Editing a minibinder against a DUF4219 domain-containing protein

The target is a DUF4219 domain-containing protein from Puccinia striiformis, and the binder is an 87-residue minibinder. Every structure and every binding outcome here is a computer prediction made from modeled complexes, not a measurement.

Target sequence: MADYEAQTGKTNIPLLMETNFLQWSLRMLAYLRHLALSKYVLEPPLLGLAGAAAAAVATKHAEVVHILMNHIHETVFKTVVTPDIAEDPHAIWESIQSRFASASVNNKGRVWLRFM

Starting binder sequence: DDDDDSDSRTNFLKFFRFFIKALARAEKKSADDADDAAKALKIVYKKLKKFLKKNKDKFNSFYLEIFKSFAKKIKKLIDALEDELDD

Modelled complex:
């Protein structure tokens, strides 16, 4: 597999910040698709893998986590990464989507107001 | 300085890259043999544990817990491989 470090200059993925989530998300997902790694962020981890298959998946998980972590600005990093999810690239991806999906504060307010 | 969190994060990302390379090398060396895979992963696991012991003061607790989470994952994988070999 090609060294993804040598390829990052061509994809131009910015560091994730408050202002660029949609651009970051689209470019990151395209990059992961190019490397055949997008399934590790889009799908929950498989359970019950054994032997060499489990080792290979664990290695891929660590690679994807490292890619994600290297593209998150330091001011955003701890808002989306916690130690209990850090080994799971899907969980990190979902944390990022939830942080920036705009279904947050305003959506909670609409639910309460509907409760008349 | 107020907090060495930026330094801890930079050191974490740098060392984590090295850990990934070691893990990938271990996986490739042992692709067809569970016993060799377990032995190679034990070497990576022991190196990670020793590194963390020696360098505990270079990371805040946030990043140390991330390393520990990966170490636990590797340990579970080693244990699962060894259970297969018992059969």
């Amino acid at each position: 597999m090609a060294d993804y470090e040598a390829q990052t200059g061509k994809t131009n993925i910015p560091l994730l910040m408050e202002t660029n989530f949609l651009q970051w998300s689209l470019r990151m997902l395209a990059y992961l698709r190019h490397l055949a790694l997008s399934k590790y962020v889009l799908e929950p981890p498989l359970l019950g893998l054994a032997g060499a298959a489990a080792a290979a998946v664990a290695t891929k998980h660590a690679e994807v986590v490292h890619i994600l972590m290297n593209h998150i600005h330091e001011t955003v990093f701890k808002t989306v990464v916690t130690p209990d999810i850090a080994e799971d690239p899907h969980a990190i991806w979902e944390s990022i989507q939830s942080r920036f999906a705009s279904a947050s504060v305003n959506n909670k307010g609409r639910v309460w107001l509907r409760f008349m | 300085d107020d907090d060495d969190d930026s330094d801890s994060r930079t050191n974490f990302l740098k060392f984590f890259r090295f850990f990934i390379k070691a893990l990938a090398r271990a996986e490739k060396k042992s692709a067809d043999d569970a016993d060799d895979a377990a032995k190679a992963l034990k070497i990576v696991y022991k190196k990670l544990k020793k590194f963390l012991k020696k360098n505990k003061d270079k990371f805040n607790s946030f990043y140390l817990e991330i390393f520990k989470s990966f170490a636990k994952k590797i340990k579970k994988l080693i244990d699962a491989l060894e259970d297969e070999l018992d059969d």

In the starting model, the binder lays helix 1 and helix 3 against the target. Along helix 1, Asp5 forms a salt bridge with target Lys78, Phe12 and Leu13 pack on Met69, Phe16 and Ile20 meet Ala62 and His66, and Leu23 and Glu27 reach Thr59 and Ala56. Along helix 3, Phe62 and Ile66 cover the loop around Pro83, Phe70 sits near Ala86 and Glu87, and Leu77 and Leu81 rest on a stretch of small residues, Gly51 to Ala55. Each candidate below edits the best design so far, called the template.

Candidate 1. The edits are Phe16 to His, Arg17 to Lys and Glu27 to Val, all on helix 1. Together they are predicted to be beneficial, and all three enter the template. Phe16 packed on target Ala62 and His66; His16 keeps to His66 and adds a hydrogen bond. Lys17 still packs on His66 but gives up Arg17's salt bridge with target Glu5. Val27 touches Ala55 as well as Ala56, and an uncharged side chain probably suits those alanines better than Glu did. The three edits were not separated, so none can claim the gain.

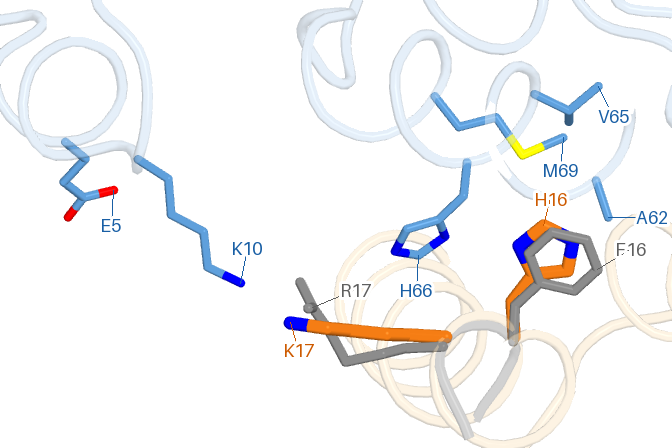
Phe16 to His and Arg17 to Lys, with target residues Glu5, Ala62, His66 and Met69 among those drawn; the old side chains are gray, the new ones orange and the target blue. Only one of the repeated predictions is pictured each time, with dashes for its possible hydrogen bonds; the discussion ignores those that don't recur across predictions.

Candidate 2. Asp5 to Glu, Leu23 to Phe and Ile66 to Leu are predicted to be neutral as a set, so the template stays as it is. Glu5 preserves the salt bridge with target Lys78. Phe23 spreads from Thr59 onto Ala58 and Ala62, while Leu66 keeps Pro83 but exchanges Ala86 for Phe77 and Val81. Against these gains, His16 loses its contacts with His66, which may be why the sum is flat.

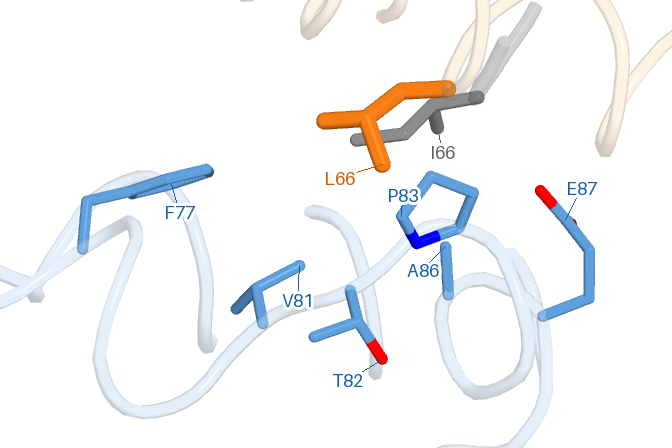
Ile66 to Leu, drawn with target Phe77, Val81, Pro83 and Ala86.

Candidate 3. With Ser6 to Pro, Lys17 to Arg and Phe70 to Ala, predicted affinity falls, and the edits are dropped. Pro6 loses Ser6's hydrogen bond to target Glu74, whereas Arg17 packs on His66 just as Lys17 did. Phe70 packed on Glu87; Ala70 hardly reaches it, as expected of so small a side chain. The salt bridge from Asp5 to Lys78 also disappears, so the loss has several possible sources.

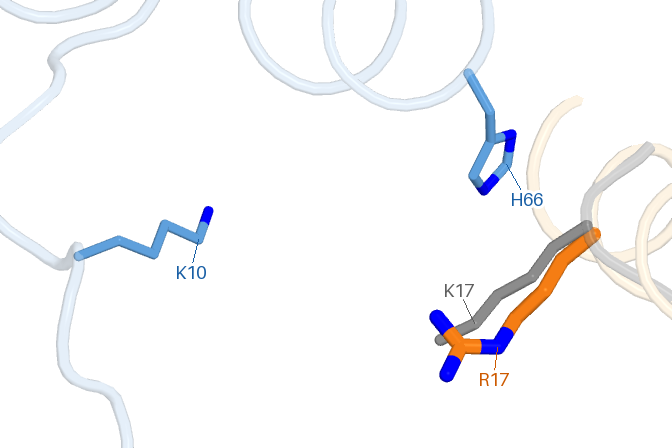
Lys17 to Arg, drawn with target Lys10 and His66.

Candidate 4. Leu23 to Phe, Phe62 to Tyr and Ser69 to Ala leave predicted affinity about level, and the template is kept. Phe23 again broadens its packing over Ala58, Thr59 and Ala62. Tyr62 holds on to Phe77, Lys78, Val81 and Pro83, and its side chain adds a hydrogen bond to the backbone of Val81. Position 69 has only marginal contact either way. Elsewhere Ser6 loses its hydrogen bond to Glu74, so gains and losses may offset each other.

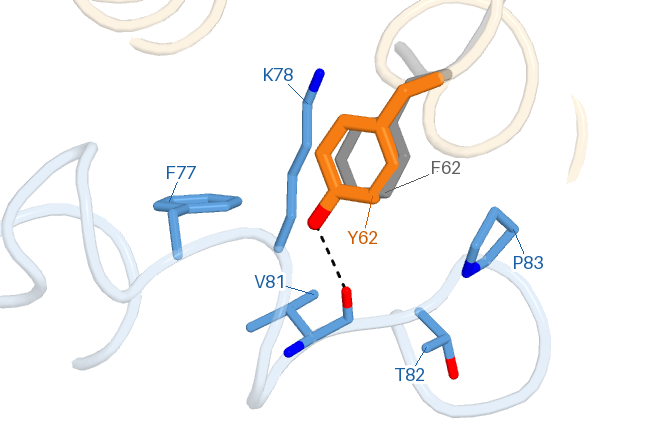
Phe62 to Tyr, drawn with target Phe77, Lys78, Val81, Thr82 and Pro83.

Candidate 5. Arg9 to Lys, His16 to Gln and Ala24 to Tyr come out far behind in the prediction, and none is kept. Arg9 hydrogen-bonded to the backbone of target Met69 and Ile72; Lys9 keeps only the Ile72 bond and loses packing on Glu74. Gln16 retains both of its contacts with His66, and Tyr24 actually gains packing and a hydrogen bond at Glu63. The contacts do not account for so large a drop.

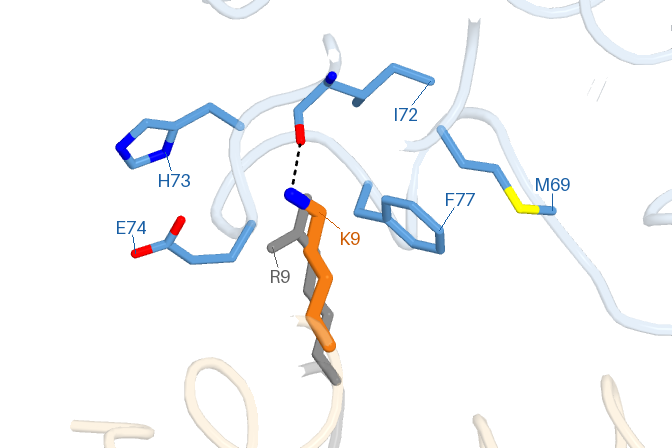
Arg9 to Lys, drawn with target Met69, Ile72, Glu74 and Phe77.

Candidate 6. Ser6 to Ala, Arg9 to Lys and Lys73 to Leu make no real difference to predicted affinity, and the template stands. Ala6 packs on target Glu74 in place of Ser6's hydrogen bond. Lys9 loses the bond to the Met69 backbone but keeps the one to Ile72. Leu73 still packs on Ala58 and Glu87 without Lys73's hydrogen bond to the Glu87 backbone. Arg9 to Lys also appeared in candidate 5; its presence here suggests it was not the main cause of that drop.

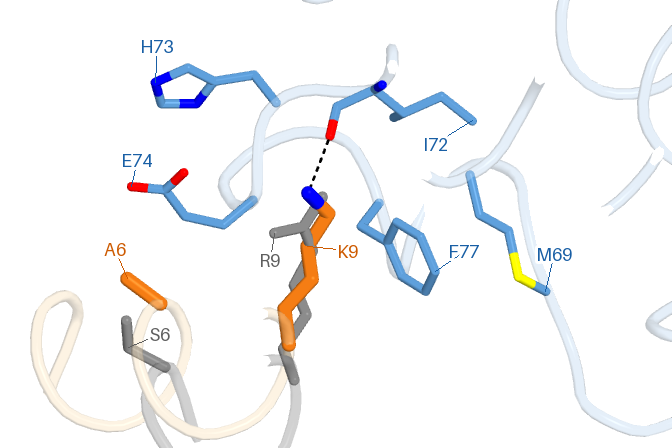
Ser6 to Ala and Arg9 to Lys, drawn with target Met69, Ile72, Glu74 and Phe77.

Candidate 7. Leu13 to Val, Leu77 to Glu and Glu84 to Asp are predicted to be strongly deleterious, and the template is unchanged. In the template, Leu13 packs on target Met69, Leu77 on Ala54 and Ala55, and Glu84 hydrogen-bonds to the Gly51 backbone. The model of this candidate is too uncertain for its new contacts to be read. A plausible reason is the charge that Glu77 would bring to an alanine surface, though the other two edits may contribute.

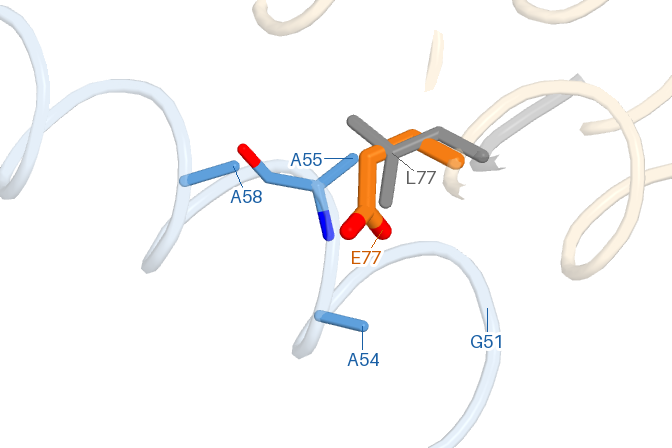
Leu77 to Glu, drawn with target Gly51, Ala54, Ala55 and Ala58.

Candidate 8. Leu23 to Val, Ala24 to Arg and Asn60 to Phe are expected to reduce affinity, so the template carries on without them. Val23, shorter than Leu, only grazes target Thr59, and that lost packing may matter. Arg24 gains a salt bridge with Glu63 and packs on Thr59, evidently without rescuing the set. Phe60, in a loop, finds no lasting partner, where Asn60 had slight contact with Lys78.

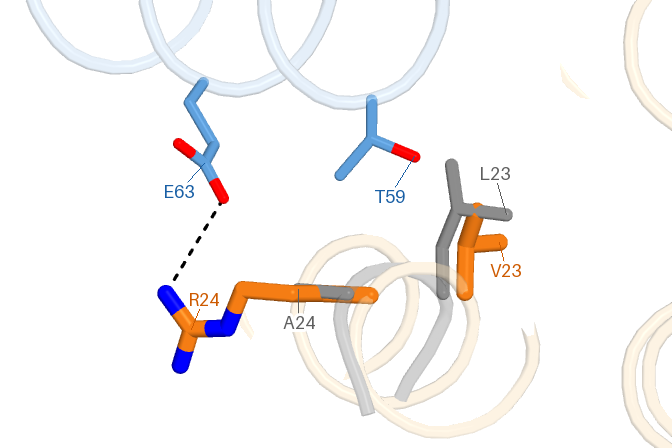
Leu23 to Val and Ala24 to Arg, drawn with target Thr59 and Glu63.

Candidate 9. Lys17 to Leu, Leu77 to Gln and Leu81 to Ile come out behind in the prediction, and the template is retained. Leu17 packs on Ala62 as well as His66. At the other end, Gln77 loses Ala54 and Ala55, and Ile81 loses Gly51. The whole binder shifts, costing Asp5 its salt bridge with Lys78 while His16 picks up Met69, Ala86 and Glu87. Polar Gln is probably a poor match for the alanines, but the shift blurs any single cause.

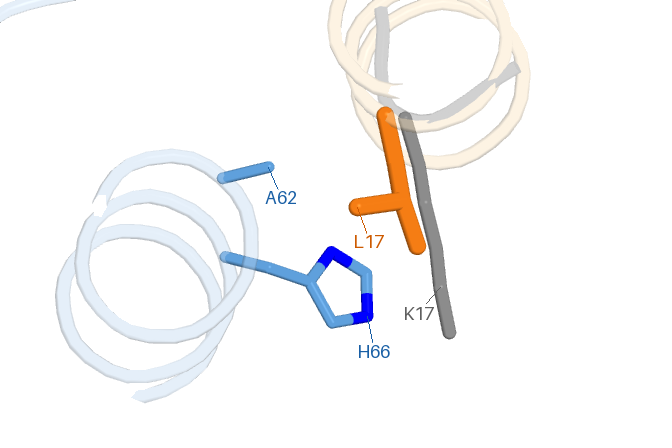
Lys17 to Leu, drawn with target Ala62 and His66, the old binder laid onto the new pose.

Candidate 10. Phe12 to Leu, Leu13 to Val and Leu81 to Phe lower predicted affinity, and the template does not change. The edited residues keep their partners and even add some: Leu12 reaches Phe77, Val13 reaches Asn70 and Phe81 reaches Ala55. The losses lie elsewhere, in His16's hydrogen bond to His66 and Phe62's packing on Pro83. These may explain the result, but the edited positions themselves do not.

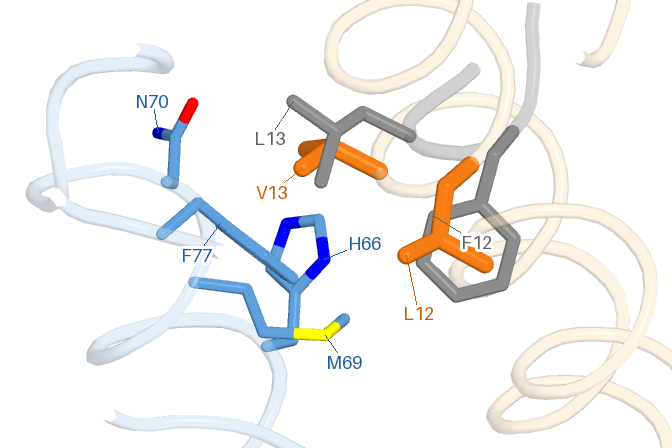
Phe12 to Leu and Leu13 to Val, drawn with target His66, Met69, Asn70 and Phe77.

Candidate 11. His16 to Asn, Phe62 to Tyr and Glu84 to Lys are predicted to be deleterious together, and all are set aside. Asn16 keeps the hydrogen bond to His66 but not the packing. Tyr62 again bonds to the Val81 backbone, though it no longer packs on Val81 or Thr82. Lys84 loses Glu84's hydrogen bond to the Gly51 backbone, and reversing the charge there is one likely cost.

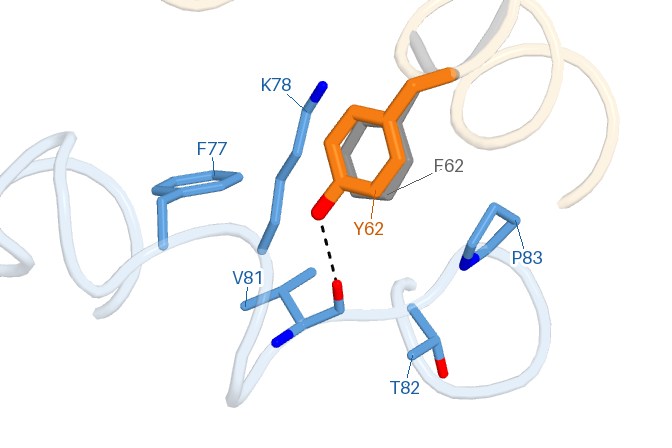
Phe62 to Tyr, drawn with target Phe77, Lys78, Val81, Thr82 and Pro83.

Candidate 12. With Asn60 to Leu, Phe62 to Gly and Ile66 to Lys, predicted affinity falls steeply, and the template is untouched. Phe62 covered five target residues from Phe77 to Pro83, and Ile66 packed on Pro83 and Ala86. The new model is not reliable enough to show replacement contacts. Gly has no side chain with which to cover that surface, which probably contributes.

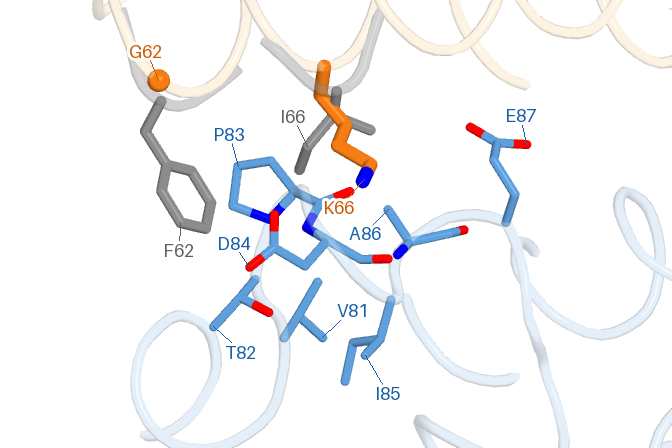
Phe62 to Gly and Ile66 to Lys, drawn with target Val81, Pro83 and Ala86 among others, the variant laid onto the earlier design's pose.

Candidate 13. Ile20 to Val, Phe62 to Tyr and Glu65 to Ala come out ahead in the prediction, and all three join the template. Val20 keeps Ala62 and Glu63 but lets go of His66. Tyr62 packs on Phe77, Lys78, Val81 and Pro83 and hydrogen-bonds to the Val81 backbone. Ala65 still packs on Pro83, now without a charge beside that nonpolar residue, which may help. Nearby, Arg9 gains a bond to the Asn70 backbone and His16 packs on Met69. Tyr62 had been neutral in one earlier set and part of a losing one in another, so it cannot be credited alone.

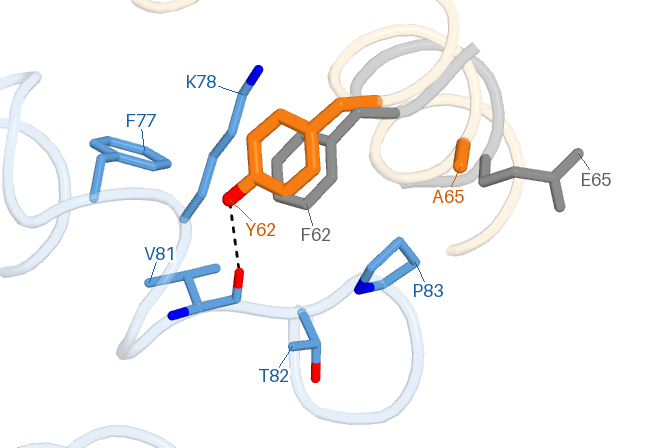
Phe62 to Tyr and Glu65 to Ala, drawn with target Phe77, Lys78, Val81, Thr82 and Pro83.

Candidate 14. Asp5 to His, Ser6 to Tyr and Val20 to Phe are expected to reduce affinity, leaving the template in place. Position 5 has only slight contact with target Glu74 before and after, and Tyr6 loses the little that Ser6 had. Phe20 gains packing on His66, yet Ser69's hydrogen bond to Glu87 and Phe70's backbone bond to the same residue are lost. The larger Phe may fit less easily than Val, but the contacts leave this open.

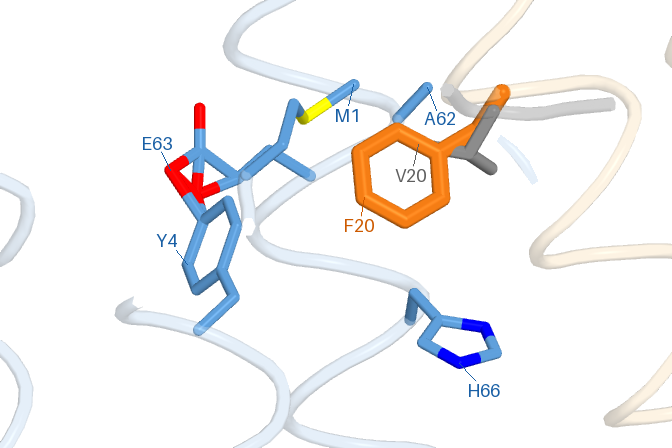
Val20 to Phe, drawn with target Ala62, Glu63 and His66 among others.

Candidate 15. Leu13 to Trp, Leu23 to Ser and Leu81 to Met are predicted to be severely deleterious, and the template remains. Trp13 packs only on Met69, where Leu13 also met His66 and Asn70. Ser23 loses Thr59, and Met81 barely brushes Gly51, with Ala52 lost. Small, polar Ser is a weak substitute for Leu's nonpolar bulk, a likely part of the damage.

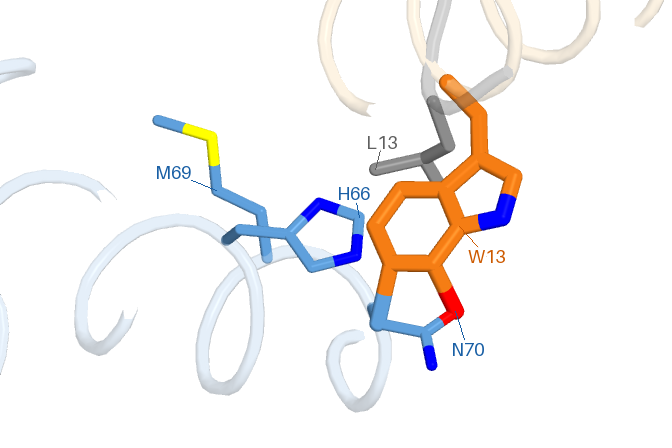
Leu13 to Trp, drawn with target His66, Met69 and Asn70.

Candidate 16. Lys17 to Phe, Val20 to Trp and Phe70 to Ile drop predicted affinity by a wide margin, and none is adopted. Phe17 still packs on His66, Trp20 adds His66 to Ala62 and Glu63, and Ile70 keeps its packing on Glu87 but not the backbone hydrogen bond. Arg9 also loses its bond to the Asn70 backbone. Trp's bulk may push neighbors out of place, though this is only an inference.

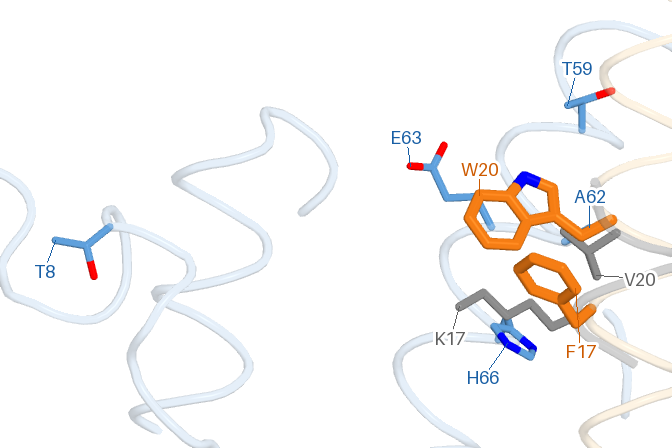
Lys17 to Phe and Val20 to Trp, drawn with target Thr59, Ala62, Glu63 and His66 among others.

Candidate 17. Phe12 to Leu, Leu23 to Ser and Ile66 to Val fall far behind the template in the prediction, and it stays as it was. Leu12 loses Met69, Ser23 loses Thr59, and Val66 keeps Ala86 but not Pro83. All three new side chains are smaller, which plausibly leaves the surface less well covered. His16 also trades its hydrogen bond to His66 for one to Glu87.

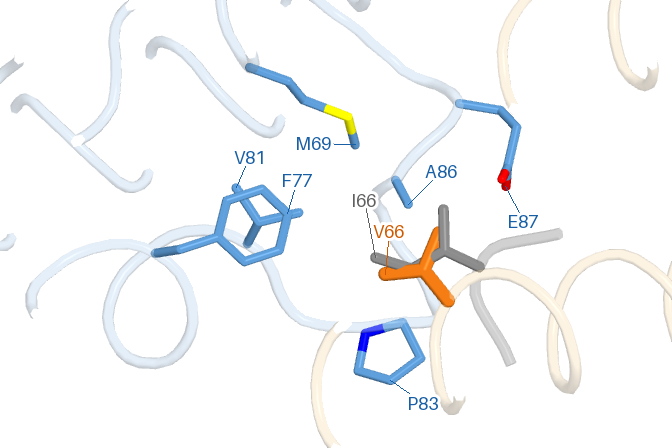
Ile66 to Val, drawn with target Pro83 and Ala86 among others.

The best design overall is candidate 13, which is predicted to bind far better than the starting binder. It carries His16, Lys17, Val20, Val27, Tyr62 and Ala65.

Final binder sequence: DDDDDSDSRTNFLKFHKFFVKALARAVKKSADDADDAAKALKIVYKKLKKFLKKNKDKFNSYYLAIFKSFAKKIKKLIDALEDELDD

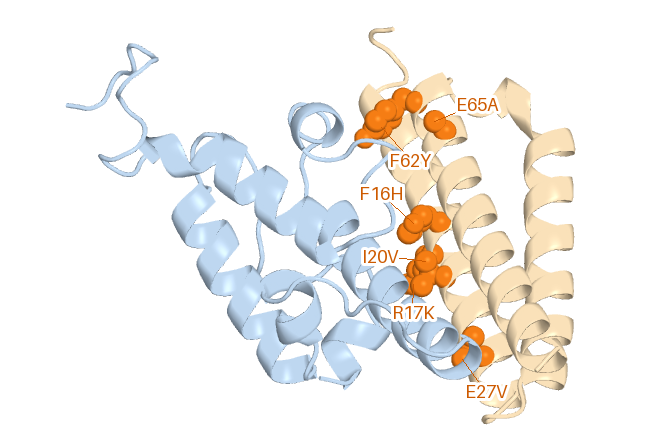
The whole final complex, target pale blue and binder pale orange, with side chains that differ from the start shown as orange spheres.

What does this target want from a binder? The predictions favor nonpolar side chains of the right size along helix 1: Phe12 and Leu13 near Met69, Val20 on Ala62, Leu23 on Thr59 and Val27 by the alanines. At position 23, Phe sat in two neutral sets, Val in a losing one and Ser in two that lost heavily. Larger aromatics at 20 appeared only in losing sets. Between these residues, His16 and Lys17 meet His66, and every set that replaced either one lost ground. Arg9 offers hydrogen bonds to the target's backbone, although Lys was tolerated there once.

On helix 3, the predictions favor an aromatic residue at 62, Ile or Leu at 66, and Phe at 70. Leu77 and Leu81 suit the small residues from Gly51 to Ala58, and Glu84 bonds to the Gly51 backbone; every set that changed any of these three fell behind. The things to avoid are charged or polar groups facing the alanines, and lost bulk at 23, 62 and 66. Since edits always came in threes, these remain leanings rather than isolated effects.